Reading a Nanobody Interface on a TIGR00725 Family Protein, One Substitution at a Time

A phenylalanine on a helix gives this site its character: a flat, greasy aromatic ring with leucine and valine close by, and lysine and arginine at its edges. The target is a TIGR00725 family protein from Bacillota, and the binder is a nanobody. No binding was measured for anything described here; the structures and the outcomes are all computed.

Target sequence: MAGNASKVYIGVIGSNECSKDVYDAAREAGRCLARLGAIVITGGRGGVMEAVSLGVSECDGMCIGILPGLDRSEGNTYQTLSILTGIGAARNSIIVASSHAILAISGGYGTLSEIGLALKGKVPVVGVNTWRIEAPGGKIENGVMFEHYTDAVEGAKAAFRLGLVRAQRKCGFV
Starting nanobody: QVQLVETGGGLVQPGGSLRLSCTASGFISDDDIMTWYRQAPGKQRELVAVIGVKGDYRNYTDSVRGRFTISRDNTKNMVYLQMNSLKPEDTAVYYCNVLDTDSWGQGTQVTVSS

Predicted starting complex, target first:
């Protein structure tokens, strides 16, 4: 019970529509995270969100969808459970705040905005074939990591590692 | 850079027990997550168990949950897999590894047969 009480929450972000290759990659990332025992959090809709939810479900993992609207039928069918918010894109802050680390797979400006929210909140980000960001002066804010990968499974493993370290970190000493 | 050596495999009857050991020849970082994988003939290597740096986090594949226990001794750079209530489907070569690496040892054969 002690030790097993530490759960690792990994937010997975990406576009609501994606190519088959990105879909397959996100699905494999979902399987990887589930096998590692992560709780996966997404925006609950299609594309990358759906693909990762499918991968998690295929390995009997936990995937939570944080939906923008008030109608559960707008979410993909692979989530373990969904939470209706009714706050639209603002729900992205809930995803970030609830996550120990973020895995960003491809994506457009919506994904970029979620990356920004994560970095602002000092939540580490792992990107897979996604945006590269440099602060003015060429550095990311101290204490926050933004790692980059081309392989989604390696990205998922990295996100899990960073999430577990953050979940176990003693800086929040109680 | 880290070399991992698996030992403790062998032939055992169904219902029996084995304890696998993994010895690291290099330094393992405080952030390293240790794993056990297994590979049955003709199948893909699959994750069996995961243990966090301080042993506070453990996770297992469903088919071994409740029967296998992963543990580590950080003072000796060792990782263990206690395997109880063994079944024929547990027959495989078992590998230990650091999560983010693709450097694999020779593994140790576990055979569960009556």
């Amino acid at each position: 019970m002690a030790g097993n009480a530490s759960k690792v929450y990994i937010g997975v972000i990406g576009s609501n529509e994606c190519s088959k290759d990105v879909y397959d990659a996100a699905r494999e990332a979902g399987r990887c995270l589930a096998r590692l025992g992560a709780i996966v959090i997404t925006g609950g809709r299609g594309g990358v969100m759906e693909a990762v939810s499918l991968g998690v479900s295929e390995c009997d993992g936990m995937c939570i969808g944080i939906l923008p609207g008030l109608d559960r039928s707008e979410g993909n069918t692979y989530q373990t459970l969904s939470i209706l918010t009714g706050i639209g894109a603002a729900r992205n802050s809930i995803i970030v705040a609830s996550s120990h680390a973020i895995l960003a797979i491809s994506g457009g400006y919506g994904t970029l905005s979620e990356i920004g929210l994560a970095l602002k909140g000092k939540v580490p980000v792992v990107g897979v074939n996604t945006w590269r960001i440099e602060a003015p002066g060429g550095k990311i804010e101290n204490g926050v990591m933004f790692e980059h990968y081309t392989d989604a499974v390696e990205g998922a493993k990295a996100a899990f590692r960073l999430g577990l370290v953050r979940a176990q970190r003693k800086c929040g000493f109680v | 850079q880290v070399q991992l050596v698996e030992t403790g495999g062998g032939l055992v009857q169904p219902g029996g027990s084995l304890r696998l050991s993994c010895t690291a020849s290099g330094f393992i970082s405080d952030d390293d997550i240790m794993t056990w994988y297994r590979q049955a003939p003709g199948k893909q290597r699959e994750l069996v168990a995961v243990i966090g740096v301080k042993g506070d986090y453990r996770n297992y594949t469903d088919s071994v949950r409740g029967r296998f226990t992963i543990s580590r001794d950080n003072t000796k750079n060792m990782v263990y897999l206690q395997m109880n209530s063994l079944k024929p489907e547990d027959t495989a070569v078992y590998y230990c590894n650091v999560l983010d690496t693709d450097s694999w040892g020779q593994g140790t054969q576990v055979t569960v047969s009556s």

Residues are numbered sequentially along each chain, not by an antibody scheme. The phenylalanine is the target's Phe160. In the starting model, the binder's Ile33 (CDR1) and Tyr57 (CDR2) lay against it. Tyr57 and Asn59 also hydrogen-bonded to the target's backbone around Arg35 to Gly37, while Leu47 and Leu99 covered Leu36. In CDR3, Asp100 formed a salt bridge with Arg161. Each mutant below was compared with the template, meaning the best design so far.

The first mutant carried Y57M + R58N, two neighbors in CDR2. It was far inferior by the score, and the template stayed as it was. Tyr57 had packed on the target's Val8, Phe160 and Leu164 while hydrogen-bonding to the backbone of Leu36 and Gly37; Arg58 had only grazed Asn4. The mutant had no reliable modelled placement. Methionine is greasy but cannot make tyrosine's side-chain hydrogen bond, a likely part of the problem, though the two substitutions were not separated.

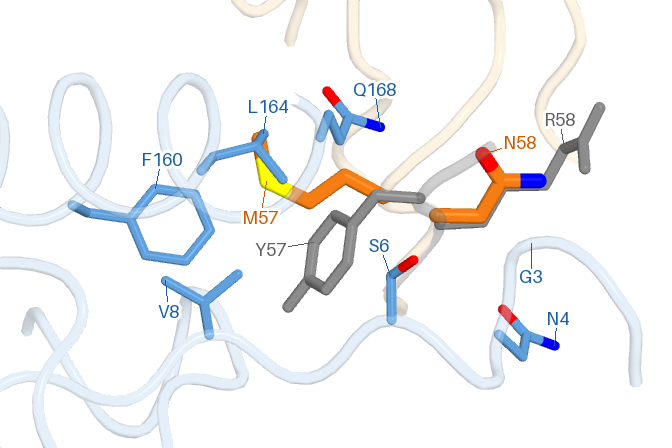
Y57M + R58N laid onto the earlier pose, with the old side chains gray, the new ones orange, and target residues including Val8, Phe160 and Leu164 blue. Each close-up shows one of several predicted models, with close polar atoms joined by dashes; the description keeps to bonds found in a majority of the models.

Next came D30S + G52N, in CDR1 and CDR2. The modelled interaction got weaker, so neither substitution was kept. Residue 30 touched nothing on the target before or after. Asn52 brushed Leu164, as Gly52 had, and also Gln168. Elsewhere, Asn59 gained a hydrogen bond to the backbone of Leu36, but Tyr57 lost its packing on Val8. The larger, polar side chain at 52 may have disturbed its surroundings, but the pair leaves this open.

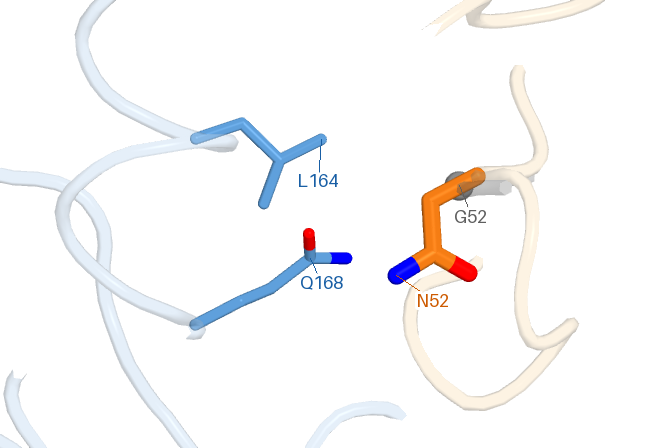
G52N beside the target's Leu164 and Gln168.

The following mutant joined Y57F in CDR2 to D100E in CDR3. It was far inferior by the score, and the template was retained. Phenylalanine keeps tyrosine's ring but lacks its hydroxyl, so it could not make the side-chain hydrogen bond to the target's Leu36 and Gly37 backbone. Glutamate keeps the negative charge that Asp100 had paired with Arg161, on a longer side chain. With no dependable pose for the mutant, the loss cannot be assigned to either one.

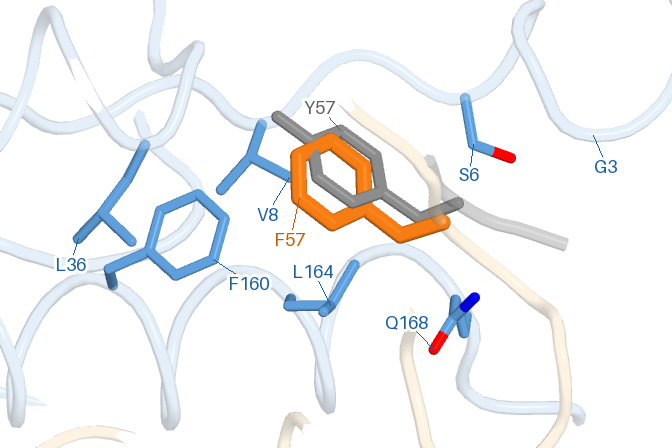
Y57F laid onto the earlier pose, near the target's Val8, Leu36, Phe160 and Leu164.

I33P + Y57D then altered CDR1 and CDR2 together. The modelled interaction became far weaker, and the template did not change. Ile33 had packed on the target's Phe160, Arg161 and Leu164, and Tyr57 on Val8, Phe160 and Leu164. The model could not place the mutant with confidence. A charged aspartate is a poor replacement for an aromatic ring among greasy residues, which may explain part of the drop; proline's share is unknown.

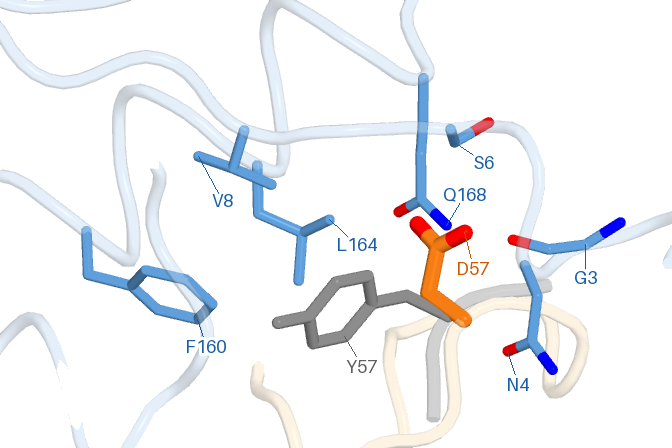
Y57D laid onto the earlier pose, near the target's Val8, Phe160 and Leu164.

T101K placed a lysine in CDR3. This mutant was superior by the score, and the substitution was carried forward. Neither Thr101 nor Lys101 had a steady contact with the target, and no contact changed elsewhere. The side chain went from neutral to positively charged, but the contacts do not explain the predicted gain.

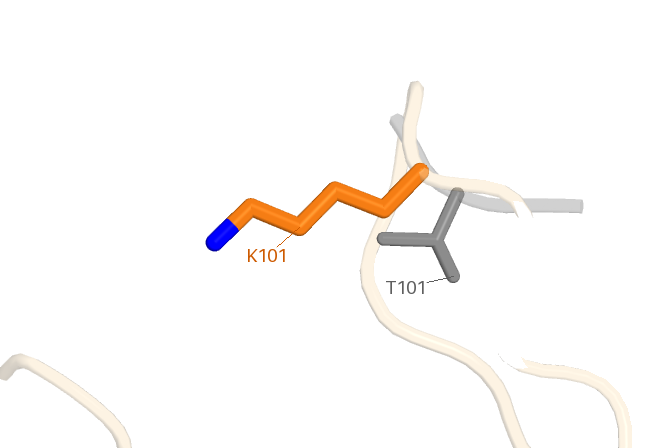
T101K in CDR3, with no target residue close enough to be drawn.

On that template, V53Y + D100M changed CDR2 and CDR3. The modelled interaction got stronger, and both substitutions joined the template. Val53 had brushed the target's Gln168; Tyr53 had no steady contact. Asp100 gave up its salt bridge with Arg161, and Met100 packed instead on Tyr149, Lys157 and Ala158. Asn59 also gained packing on Gly37. A long, greasy side chain suits a surface that includes an aromatic ring and an alanine, so Met100 is a plausible contributor, though the pair was not split.

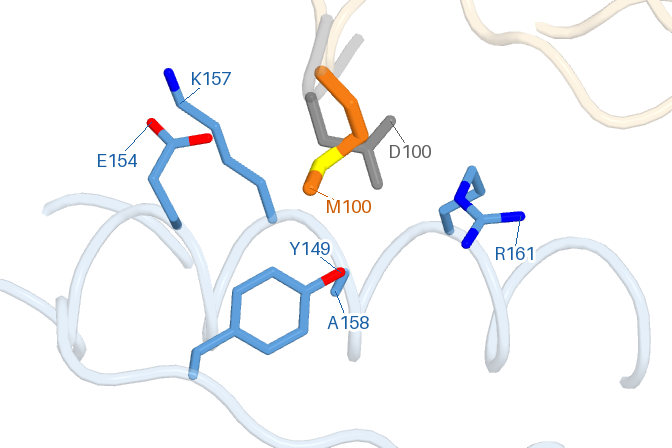
D100M near the target's Tyr149, Lys157, Ala158 and Arg161.

I33V trimmed one carbon from the CDR1 side chain. The score hardly moved, and Ile33 remained in the template. Ile33 had packed on the target's Phe160, Arg161 and Leu164, whereas Val33 made only light contact with Arg161 and Leu164. Both side chains are greasy and branched, which may be why the smaller one was tolerated despite its looser fit.

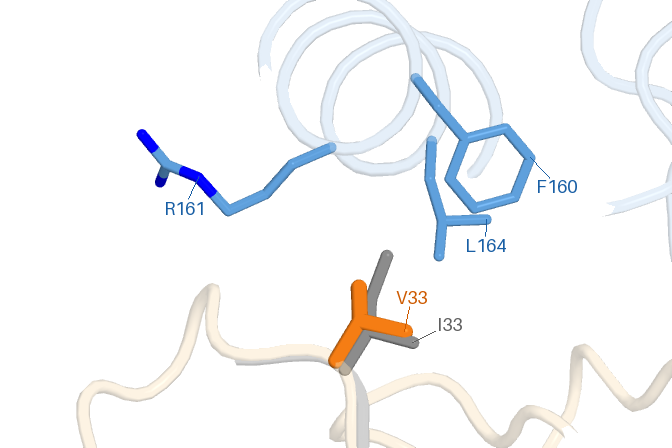
I33V near the target's Phe160, Arg161 and Leu164.

D56N + N59Q exchanged acid for amide at one CDR2 position and lengthened an amide at another. The mutant was inferior by the score, and the template was kept. Asp56 had hydrogen-bonded to the target's Gln168; Asn56 only grazed that residue and the loop from Gly3 to Ala5. Gln59 still packed on Leu36 and Gly37 but lost Asn59's hydrogen bond to the backbone of Arg35. Losing two polar contacts at once may account for the drop, without showing which mattered more.

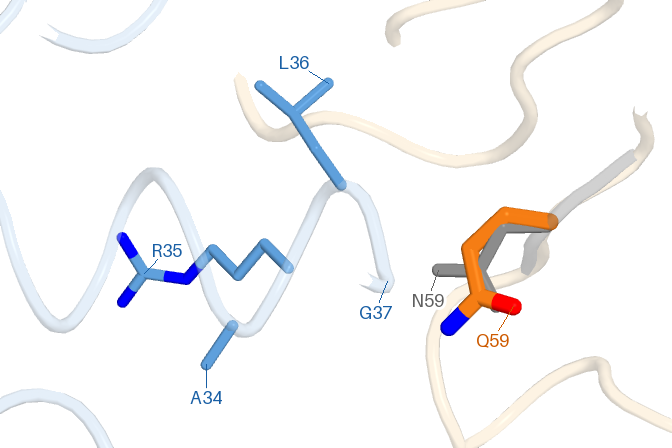
N59Q near the target's Arg35, Leu36 and Gly37.

D30S + I33V brought two earlier substitutions together in CDR1. The modelled interaction got stronger, and both were carried forward. Residue 30 again had no steady contact with the target. Val33 packed on Phe160 and Arg161, giving up only Ile33's contact with Leu164. Since I33V alone had made little difference on this same template, D30S probably contributed, alone or in combination. It was never tested by itself, and the contacts do not show how it would help.

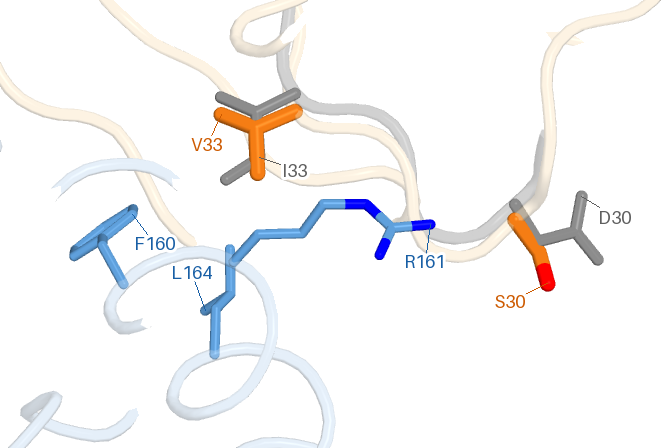
I33V + D30S near the target's Phe160, Arg161 and Leu164.

R58T replaced a long, charged CDR2 side chain with a short, neutral one. The result was about level with the template, which was left alone. Neither Arg58 nor Thr58 held a steady contact with the target. Val33 lost its packing on Arg161 in this model, with no clear predicted cost. With no partner to lose, arginine's charge appears to matter little here.

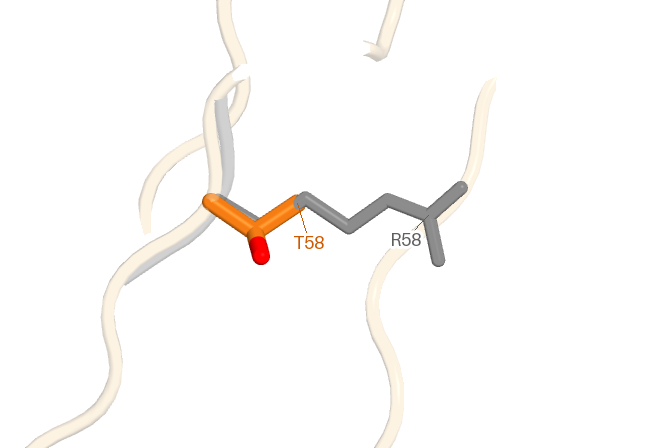
R58T in CDR2, with no target residue close enough to be drawn.

D31Y + G52W put an aromatic side chain into both CDR1 and CDR2. The mutant was far inferior by the score, and neither substitution was kept. Tyr31 still packed on the target's Val165, as Asp31 had, and Trp52 gained packing on Leu164 and Gln168. But Val33 lost Phe160 and Arg161, and Asp56 lost its hydrogen bond to Gln168. Tryptophan is far larger than glycine, so crowding at 52 is a reasonable suspicion, though not an isolated one.

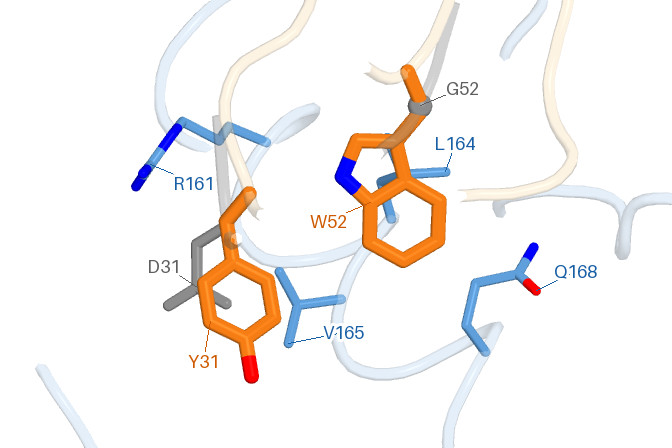
D31Y + G52W near the target's Arg161, Leu164, Val165 and Gln168.

V33S + M100Y changed CDR1 and CDR3. The modelled interaction got much weaker, and the template stood. Val33 had packed on the target's Phe160 and Arg161, and Met100 on Tyr149, Lys157 and Ala158; the mutant's pose was too uncertain to compare. Serine is small and polar, a weak match for Phe160, but the bulkier, more rigid tyrosine at 100 could equally be at fault.

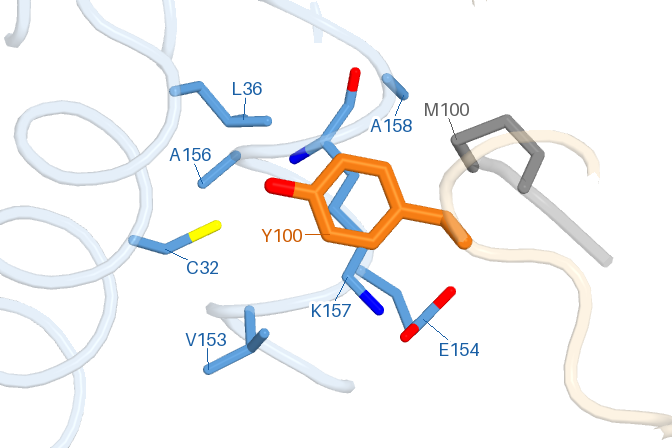
M100Y laid onto the earlier pose, near the target's Leu36, Glu154, Lys157 and Ala158.

G52L tested a greasy side chain in CDR2 on its own. It was inferior by the score and was not adopted. Leu52 packed on the target's Leu164 and Gln168, where Gly52 had only brushed Leu164. In exchange, Val33 lost Phe160 and Arg161, and Asp56's side-chain hydrogen bond to Gln168 gave way to one from its backbone. The added bulk probably displaced contacts worth more than those it made.

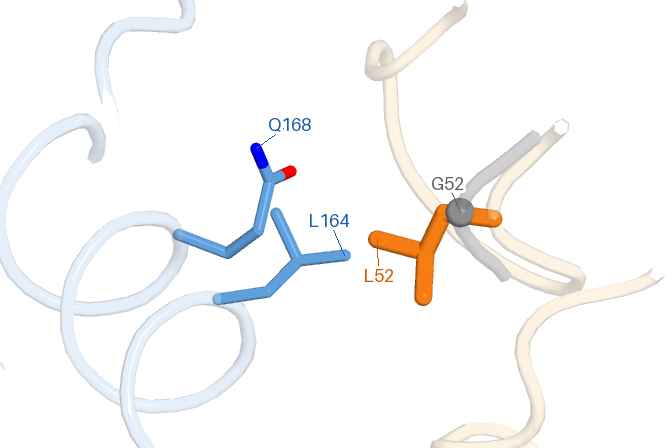
G52L near the target's Leu164 and Gln168.

G52S + Y53V made two adjacent CDR2 changes, the second restoring the original valine. The score was essentially unchanged, and the template stayed put. Ser52 lightly touched the target's Leu164 and Gln168, and residue 53 again had no steady contact. Asp56 gained packing on Gln168, while Val33 lost Phe160 and Arg161 and Leu99 lost Leu36. Serine is much smaller than leucine or tryptophan, which may be why it was tolerated; the contacts lost do not explain so even a result.

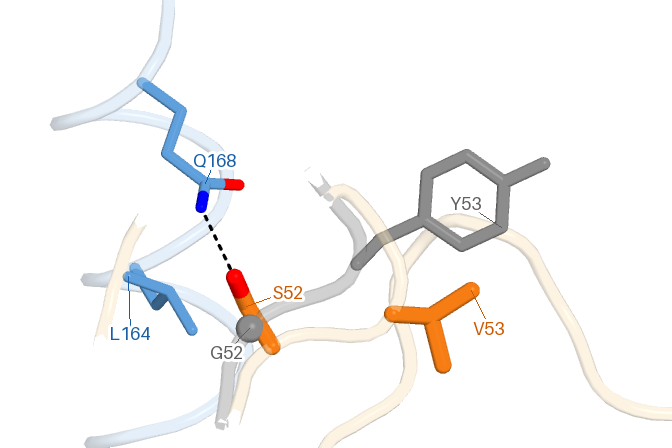
G52S + Y53V near the target's Leu164 and Gln168.

L99I moved a branch point within a CDR3 side chain of the same size. The modelled interaction got weaker, and Leu99 was retained. Ile99 packed on the target's Leu36 and Lys157 just as Leu99 had, and Val50 even gained packing on Leu36. The contacts therefore do not explain the loss; the difference in side-chain shape is only a possible cause.

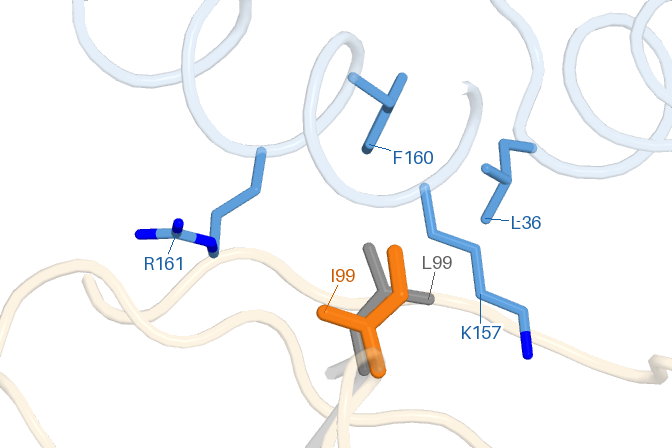
L99I near the target's Leu36, Lys157, Phe160 and Arg161.

V33F enlarged the CDR1 side chain to an aromatic ring. It was far inferior by the score, so Val33 stayed. Phe33 packed on the target's Leu36, Lys157 and Phe160, but the whole pose shifted. Asp32 gained a salt bridge with Lys157 while coming close to the like-charged Glu154. Asp31 lost Val165, Leu47 lost Leu36, and Asp56 lost its hydrogen bond to Gln168. The ring was probably too large for the space valine had filled.

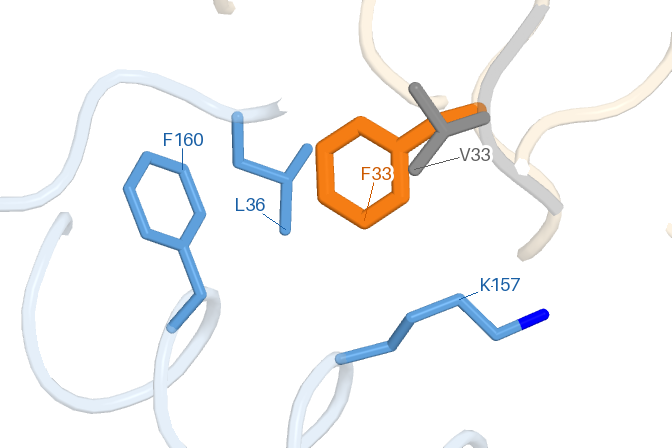
V33F in its new pose, with the old binder laid over it, near the target's Leu36, Lys157 and Phe160.

K54S shortened a charged CDR2 side chain. The outcome was a near tie, and the template kept Lys54. Lys54 had only brushed the target's Gln168, whereas Ser54 hydrogen-bonded to it. Asp56 lost its own hydrogen bond to the same residue. One polar contact seems to have stood in for the other, consistent with the level score.

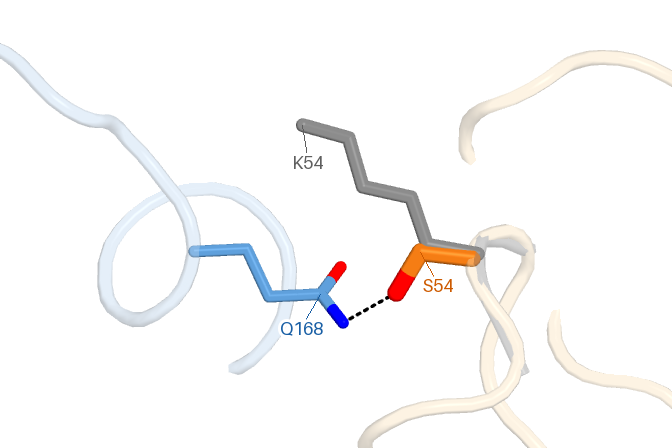
K54S beside the target's Gln168.

Y57F + N59L removed polar groups from two CDR2 positions. The modelled interaction got far weaker, and the template was unchanged. Tyr57 and Asn59 had hydrogen-bonded to the target's backbone at Leu36 and Gly37, and at Arg35, respectively. Neither phenylalanine nor leucine can make such side-chain bonds, which may be why no trustworthy pose emerged, though the pair hides each share.

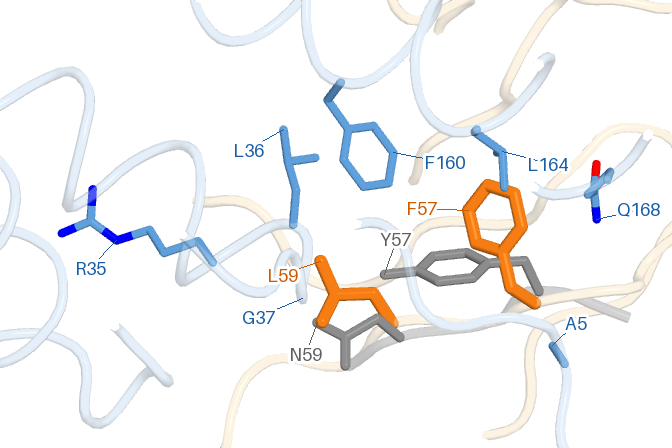
Y57F + N59L laid onto the earlier pose, near the target's Arg35, Leu36, Gly37 and Phe160.

The best design overall was therefore the template carrying D30S + I33V + V53Y + D100M + T101K, predicted to be far superior to the starting nanobody.

Final nanobody: QVQLVETGGGLVQPGGSLRLSCTASGFISSDDVMTWYRQAPGKQRELVAVIGYKGDYRNYTDSVRGRFTISRDNTKNMVYLQMNSLKPEDTAVYYCNVLMKDSWGQGTQVTVSS

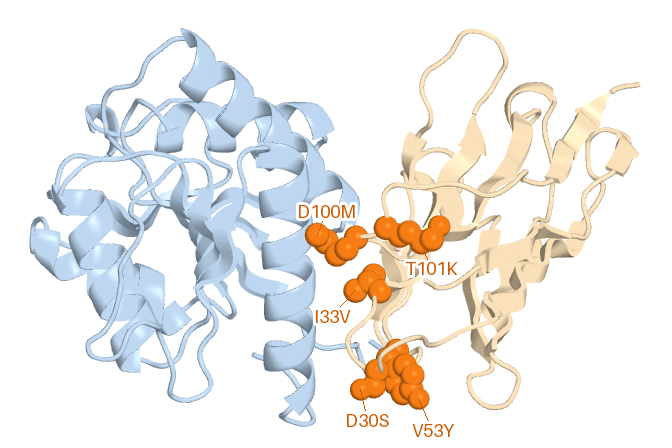
The whole final complex, with the target pale blue, the binder pale orange, and the side chains that differ from the start shown as orange spheres.

Taken together, the predictions favor a binder that covers Phe160 and Leu36 with greasy side chains while hydrogen-bonding to the backbone beside Leu36. Position 57 carries much of this. Tyrosine supplies both an aromatic ring and a polar group, and every mutant without it did far worse, though each also changed another residue. Asparagine at 59 is favored for its side-chain hydrogen bond; glutamine and leucine appeared only in weaker pairs. Position 33 favors a modest, branched, greasy side chain: valine or isoleucine served, phenylalanine was too much, and serine and proline appeared only in failed pairs.

At 99, leucine is preferred to isoleucine for reasons the contacts do not reveal. At 100, methionine looks well suited to Tyr149, Lys157 and Ala158, though its benefit was never isolated. Position 52 is best kept small: leucine alone was harmful, and tryptophan and asparagine came in weaker pairs, while serine was tolerated. Near Gln168, a polar partner from 54 or 56 seems useful, and either may supply it. Lysine at 101 helped without touching the target, a reminder that contacts do not tell the whole story. What the predictions warn against most is bulk at 33 or 52 and the loss of tyrosine at 57. The binder's Asp62 still sits near the target's like-charged Asp60, a possible weakness that remains untested.